Engineering an antibody against a tail collar domain

A glutamine projects from a helix of the tail collar domain of Rivihabitans pingtungensis, with a methionine and a serine nearby. The starting antibody Fv gathers its loops around this patch.

Target: MEAFIGTIMPWAGNYVPQGWLACDGATYSFMQQSQFQALYAVIGNTYGGSSAAQTFAVPDLRGRVPMGAGNALRPGTVTTLSVGAGTTQLPALAVNYIICYNGLFPMRDD

Starting Fv: VH: EVKLVESGEGLVKPGGSLKLSCAASGFNFKDYSMSWVRQTPEKRLDWVAYIFLYSSFIYYADTVKGRFTISRDNARNTLYLQMSSLKSEDTAMYYCTRSEFIGSSIVMDVWGTGTTVTVSS VL: DIVMTQSQKFMSTSVGDRVSVTCKASQNVDNQLAWYQQKSGQSPKVVIYSASKRYSGVPDRFTGSGSGTDFTLTISNVQSEDLAEYFCHQQLKPPHTFGGGTKLEIK

Co-folded model of the target and the binder:
Amino acid sequence: MEAFIGTIMPWAGNYVPQGWLACDGATYSFMQQSQFQALYAVIGNTYGGSSAAQTFAVPDLRGRVPMGAGNALRPGTVTTLSVGAGTTQLPALAVNYIICYNGLFPMRDD
Amino acid sequence: EVKLVESGEGLVKPGGSLKLSCAASGFNFKDYSMSWVRQTPEKRLDWVAYIFLYSSFIYYADTVKGRFTISRDNARNTLYLQMSSLKSEDTAMYYCTRSEFIGSSIVMDVWGTGTTVTVSS
Amino acid sequence: DIVMTQSQKFMSTSVGDRVSVTCKASQNVDNQLAWYQQKSGQSPKVVIYSASKRYSGVPDRFTGSGSGTDFTLTISNVQSEDLAEYFCHQQLKPPHTFGGGTKLEIK
């Protein structure tokens, strides 16, 4: 099964599958690592890196909950959520997140 | 039909200048990276320049750096190569290419018909 | 620059034969290698990408193999329309360099 390049998903496997990267905030050179140019075309510098340095970053979802973006919270915004008063804690289970760099290229509709 | 047509052929003396154009049709030009590739009289293929689909980066072969400028006009669906300080080794058939992402690979899947640049004294 | 070497400039074969065109990279290029076919009087066109994947419409008799530095394009059951020059091309690190080409002649 092929995913679109730029797809993020939770992953319970012991290793990152071929064609995917861990969502660990790492920076990649699209100049020196041409295999990441397609992913860069999809996500740009939304999550870091700089086009001047010919780099981009994948999202860093370690210790974070992904949430829907919109006008109030643009893609790539890091924020904190307030839950209850004081020291309220929510049960959570850590799973890895991965992003596809080798899959179907998502063509634009315009 | 997906199509690339180069123009601007010429016979130029060393040190001269020439501008090549590549007209694209049949696809959403702005969504593709583009390249110039040249083929020498000895049939060797030399990659010349690459422009990313967002124009966020441009790369030149060392042999043309500082002398050639690649640019694109997405409104006109046209790729350009401005050549200056031409040398005899720049003599070649110049091809415009469209690069498509197939998976993580960059594939030059459409080539133009080529335009000839001759540099001689 | 990564130098792509195709050691054989010319190869002769007969219809129905199997022929292999080799390409060696001066540095590791992973699987970021493509093969282009150029028939006389025509522009090049891609036949293999990612070292081993056939581009759309390419006959099954074309196969690519190898990774890292050593790559092979194999044409089984060669047909007369396979008369062409074949170029390897690495796309891992700019400049994206081509091999010198191998001209296949059909008897």

All structures and outcomes here are computed predictions, not measurements. Residues are numbered sequentially along each chain, without an antibody numbering scheme. Each variant is built on the incumbent, the best design so far, and compared with it.

We begin with proline in place of heavy-chain Phe101, a CDR-H3 residue lying against target Gln37, Ala38 and Phe105. Once this mutation is made, the binder is predicted to grip far more loosely than the incumbent. No reliable pose emerges. Proline removes the aromatic ring and constrains the backbone, and either could be responsible.

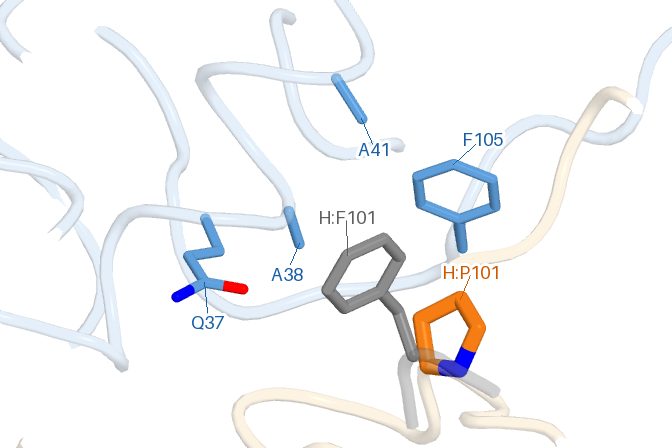
Proline in place of heavy-chain Phe101, overlaid on the incumbent's pose near target Gln37, Ala38 and Phe105, with the old side chain gray, the new orange and target residues blue. Throughout, dashed lines are the polar contacts of just the one model drawn; the text follows the consensus of the predictions, so the two can differ.

Next comes methionine in place of heavy-chain Phe52, which meets target Tyr40 and Ala41 from CDR-H2. What this variant does to predicted binding is improve it, and it becomes the incumbent. Methionine leaves Ala41, keeps Tyr40 and reaches target Phe30 and Gln37, probably because a flexible chain fits where a rigid ring cannot. Heavy-chain Leu53 gains target Phe105, while heavy-chain Tyr54 loses its hydrogen bond to the Ala41 backbone.

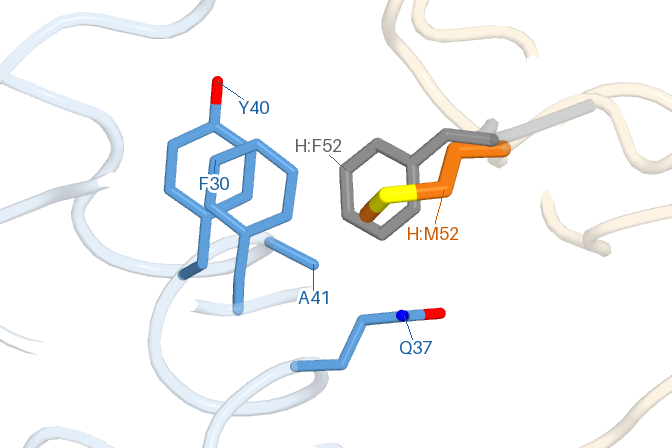
Methionine in place of heavy-chain Phe52, with target Phe30, Gln37, Tyr40 and Ala41.

Heavy-chain Ser104, in CDR-H3, nestles against target Gln35, Tyr101 and Asn102, and its backbone hydrogen-bonds to Asn102. In this binder, valine in place of Ser104 reduces predicted binding. The packing partners remain but the hydrogen bond disappears, suggesting that the branched side chain shifts the loop.

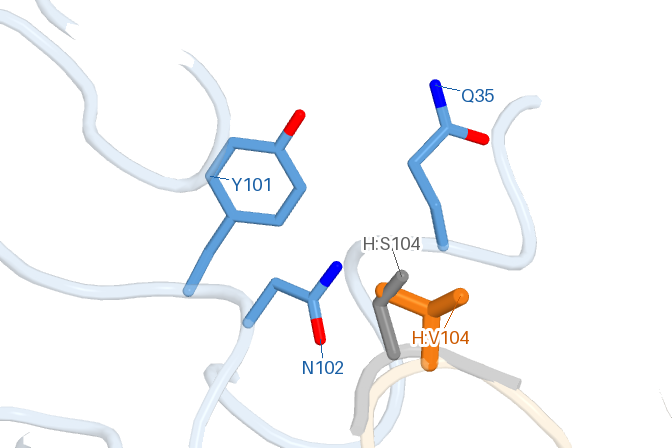
Valine in place of heavy-chain Ser104, with target Gln35, Tyr101 and Asn102.

Consider arginine in place of light-chain Lys93, which rests against target Gln32 from CDR-L3. Relative to the incumbent, this variant is expected to bind about the same. Arginine, also long and positive, keeps the contact. Lysine stays.

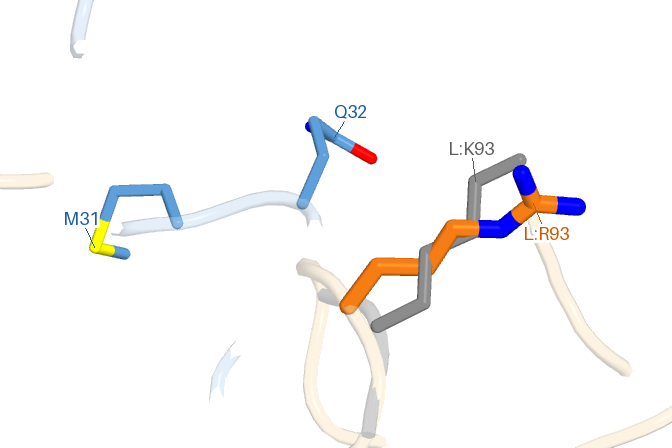
Arginine in place of light-chain Lys93, with target Met31 and Gln32.

Light-chain His96, in the same loop, only grazes target Ser34 in the incumbent. With tyrosine in place of His96, the binder is predicted to grip more tightly, and the mutation is kept. The larger ring reaches target Met31, whose nonpolar side chain is a plausible partner for an aromatic face.

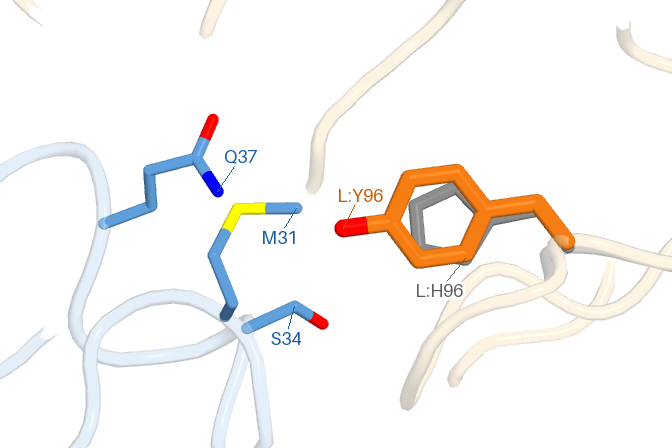
Tyrosine in place of light-chain His96, with target Met31, Ser34 and Gln37.

Arginine in place of light-chain Lys93 is now tried alongside Tyr96, with the lysine still touching target Gln32. What it does to computed binding is essentially nothing. Arginine again reproduces the contact and is not adopted.

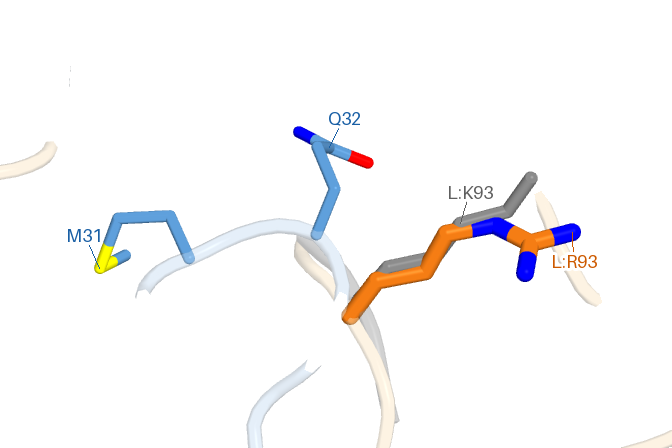
Arginine in place of light-chain Lys93 in the Tyr96 background, with target Met31 and Gln32.

Neighboring light-chain Leu92 hydrogen-bonds to target Ser34 through its backbone. Valine in place of Leu92 leaves predicted binding about unchanged. The bonds persist, as is reasonable when the side chain takes no part in them. Heavy-chain Tyr54 gains a hydrogen bond to target Arg108 without evident benefit, and leucine stays.

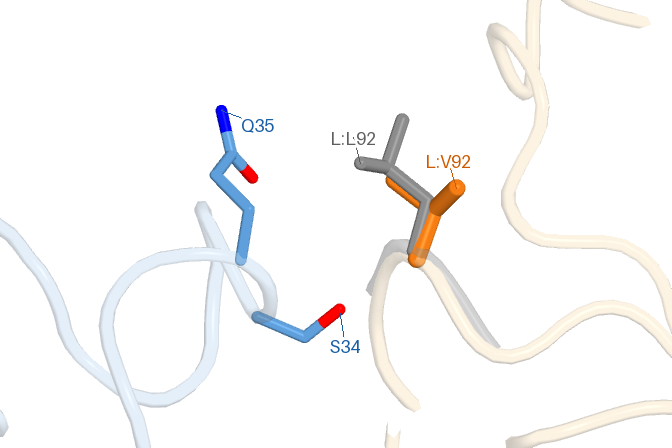
Valine in place of light-chain Leu92, with target Ser34 and Gln35.

Now take leucine in place of heavy-chain Ser104, the residue against target Gln35, Tyr101 and Asn102. Relative to the incumbent, it is predicted to bind far worse. Like valine, leucine keeps the packing but loses the bond to Asn102, and light-chain Leu92 also loses its bond to the backbone of target Ser34. The space seems too tight, or too polar, for these larger hydrophobic groups.

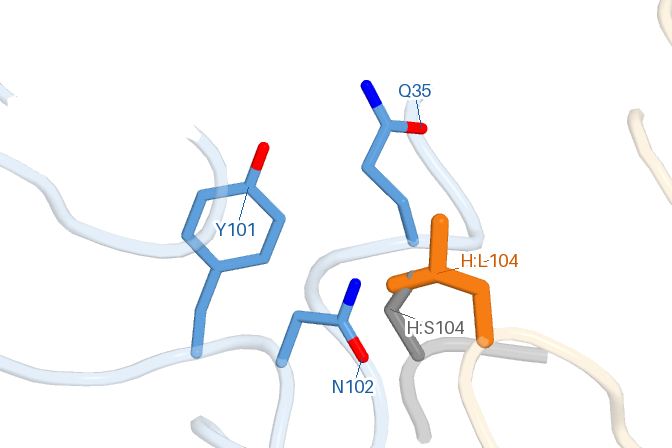
Leucine in place of heavy-chain Ser104, with target Gln35, Tyr101 and Asn102.

Heavy-chain Phe101 by now spans target Gln37, Ala38, Ala41 and Phe105. Once we put leucine in place of Phe101, the modelled grip loosens. Leucine retains only Ala38 and Phe105, and although heavy-chain Leu53 and Tyr54 move against Ala41, they do not compensate. This surface apparently calls for the breadth of a ring.

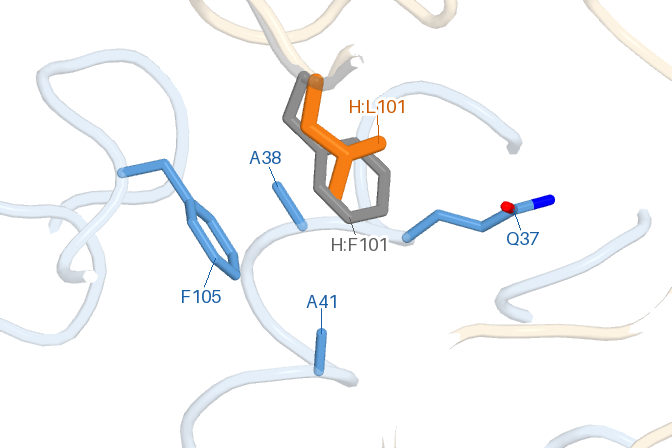
Leucine in place of heavy-chain Phe101, with target Gln37, Ala38, Ala41 and Phe105.

Another CDR-H3 variant has tyrosine in place of heavy-chain Ile106, which presses against target Gln37. Its effect on predicted binding is a large reduction. Tyrosine scarcely reaches Gln37, heavy-chain Phe101 loses target Ala41, and light-chain Leu92 loses a hydrogen bond to target Ser34. The bulky ring probably disturbs the fit of both chains.

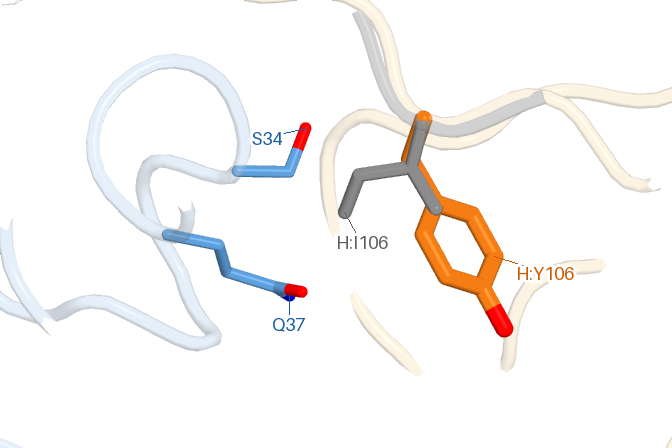
Tyrosine in place of heavy-chain Ile106, with target Ser34 and Gln37.

In CDR-H1, heavy-chain Lys30 forms a salt bridge with Asp110, at the end of the target chain. Arginine in place of Lys30 does not appreciably alter predicted binding. It preserves the charge and the bridge, and the incumbent stands.

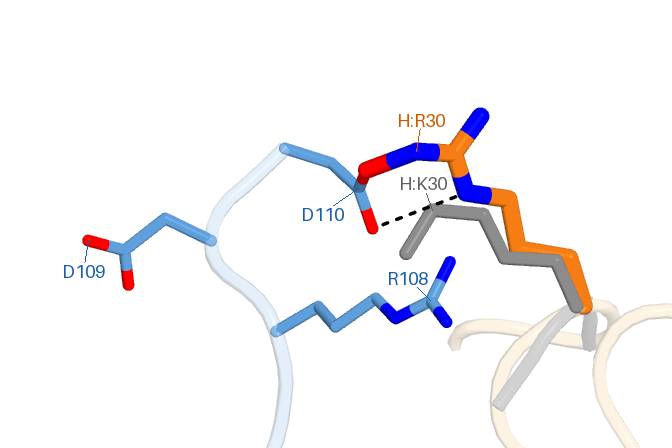
Arginine in place of heavy-chain Lys30, with target Arg108, Asp109 and Asp110.

Heavy-chain Tyr50, in CDR-H2, lies against target Met31 and Gln37 and hydrogen-bonds to the latter. Relative to the incumbent, aspartate in place of Tyr50 is expected to bind far worse. It makes no lasting target contact, and other contacts go too, including that of heavy-chain Met52 with Gln37. Aspartate is likely too short, and its charge ill suited to these uncharged neighbors.

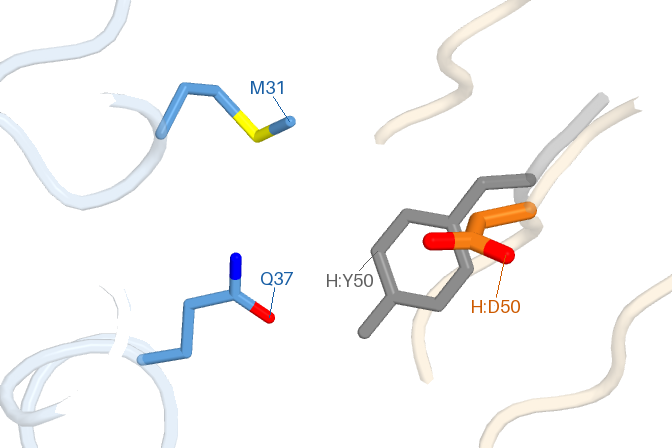
Aspartate in place of heavy-chain Tyr50, with target Met31 and Gln37.

Heavy-chain Asp31, in CDR-H1, touches target Met107. With phenylalanine in place of Asp31, the binder is predicted to hold on more loosely. Yet the ring keeps Met107 and adds target Arg108 and Asp110, so the contacts do not explain the result. A hydrophobic group may simply be a poor match for this charged stretch.

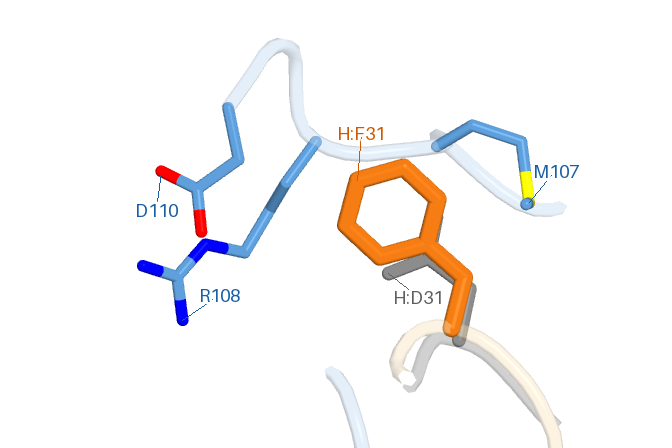
Phenylalanine in place of heavy-chain Asp31, with target Met107, Arg108 and Asp110.

In CDR-L1, we try glutamate in place of light-chain Gln32, which brushes target Ser34 and Gln35. What this does to computed binding is essentially nothing. The contact remains marginal, perhaps too slight for the added charge to matter, and glutamine stays.

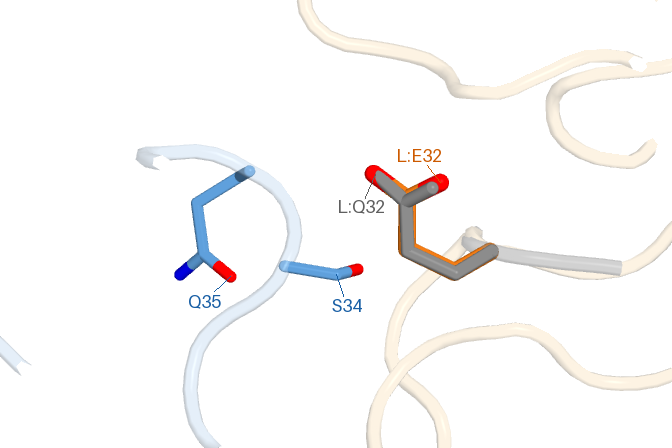
Glutamate in place of light-chain Gln32, with target Ser34 and Gln35.

Now glycine goes in place of light-chain Lys93, the partner of target Gln32. In this binder, the mutation sharply reduces predicted binding. The complex cannot be placed with confidence, so contacts offer no explanation. Since arginine is tolerated, a side chain here may be needed to pack against the target or to steady the loop.

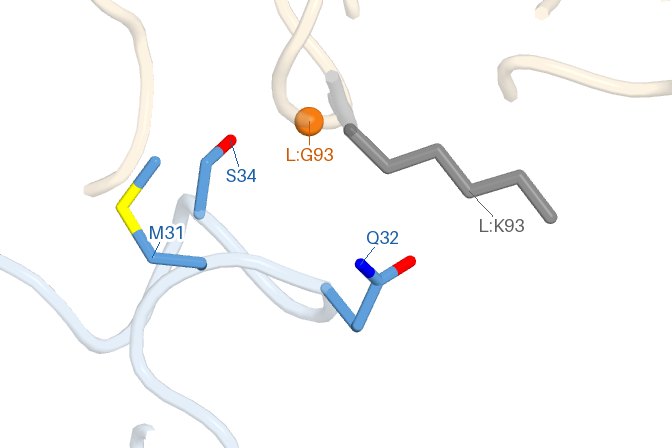
Glycine in place of light-chain Lys93, overlaid on the incumbent's pose near target Met31, Gln32 and Ser34.

Glycine in place of heavy-chain Lys30 changes the residue that pairs with target Asp110. Relative to the incumbent, this variant is expected to bind about the same. The salt bridge vanishes, as does the contact of heavy-chain Phe101 with target Ala41. An exposed ion pair at a chain end probably contributes little, since water competes for both charges. Lysine nevertheless stays.

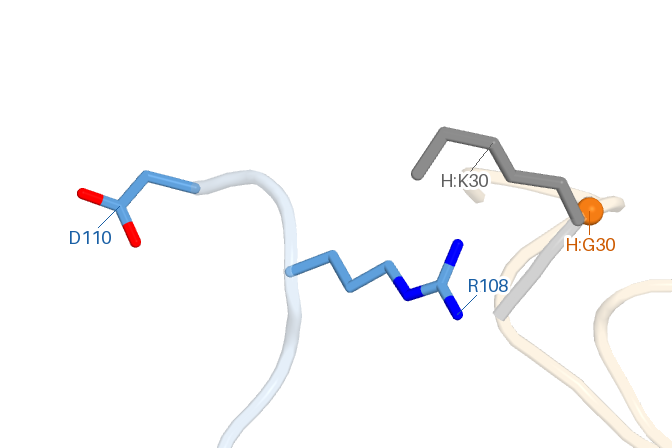
Glycine in place of heavy-chain Lys30, with target Arg108 and Asp110.

Light-chain Pro94, in CDR-L3, sits against target Met31. Once we put glycine in place of Pro94, the binder is predicted to grip more tightly, and the mutation is kept. Glycine's backbone hydrogen-bonds to target Gln32 and to the backbone of Met31. Light-chain Tyr96 now packs against target Ser34 and hydrogen-bonds to it and to Gln37, while light-chain Gln91 gives up its bond to Ser34. Glycine supplies the amide hydrogen that proline lacks, and its flexibility probably lets the loop settle against the target.

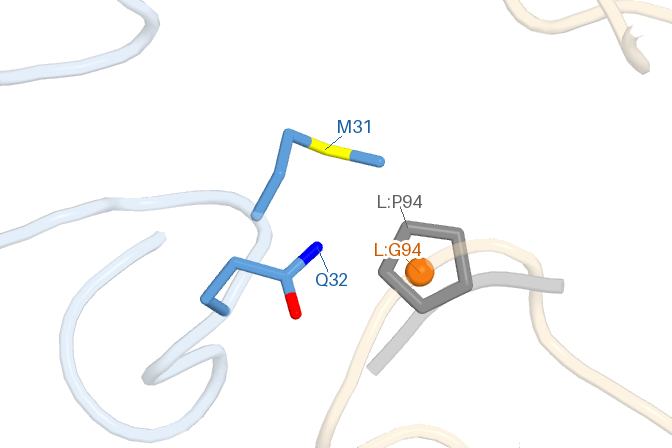
Glycine in place of light-chain Pro94, with target Met31 and Gln32.

This variant is the best overall, carrying heavy-chain Met52 and light-chain Gly94 and Tyr96. Its interface is modelled with confidence, and it is predicted to bind far better than the starting Fv.

Final Fv: VH: EVKLVESGEGLVKPGGSLKLSCAASGFNFKDYSMSWVRQTPEKRLDWVAYIMLYSSFIYYADTVKGRFTISRDNARNTLYLQMSSLKSEDTAMYYCTRSEFIGSSIVMDVWGTGTTVTVSS VL: DIVMTQSQKFMSTSVGDRVSVTCKASQNVDNQLAWYQQKSGQSPKVVIYSASKRYSGVPDRFTGSGSGTDFTLTISNVQSEDLAEYFCHQQLKGPYTFGGGTKLEIK

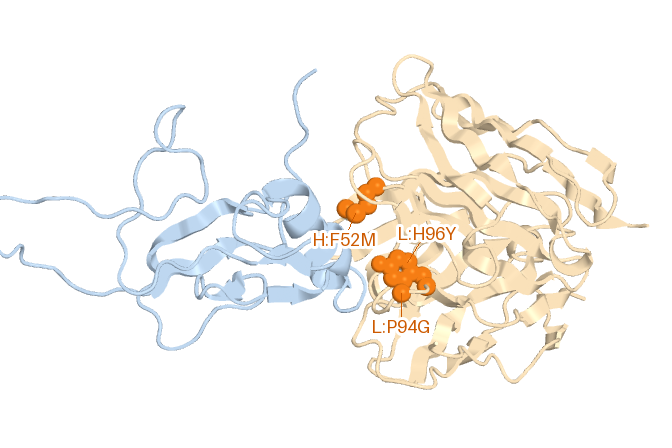
The final complex, with the target pale blue, the binder pale orange and the mutated side chains as orange spheres.

The predictions favor a binder that encloses target Gln37 and its helix. In the heavy chain, that means a long, hydrogen-bonding aromatic at position 50, flexible methionine at 52, a broad hydrophobic ring at 101 and a compact aliphatic group at 106. Position 104 does best with small, polar serine, which preserves the backbone bond to target Asn102.

Along target Met31, Gln32 and Ser34, the predictions favor a light-chain loop that offers its backbone at 92 and 94, with glycine at 94, lysine or arginine at 93, and tyrosine at 96. Light-chain 92 accepts leucine or valine, while light-chain 32 and heavy-chain 30 are indifferent to the changes tried.

The predictions argue against added bulk at heavy-chain 104 or 106, replacing the rings at heavy-chain 50 or 101 with smaller groups, phenylalanine at heavy-chain 31, and glycine at light-chain 93. Close fit around the helix and its preceding loop appears to count for more than extra contacts with the target's charged end.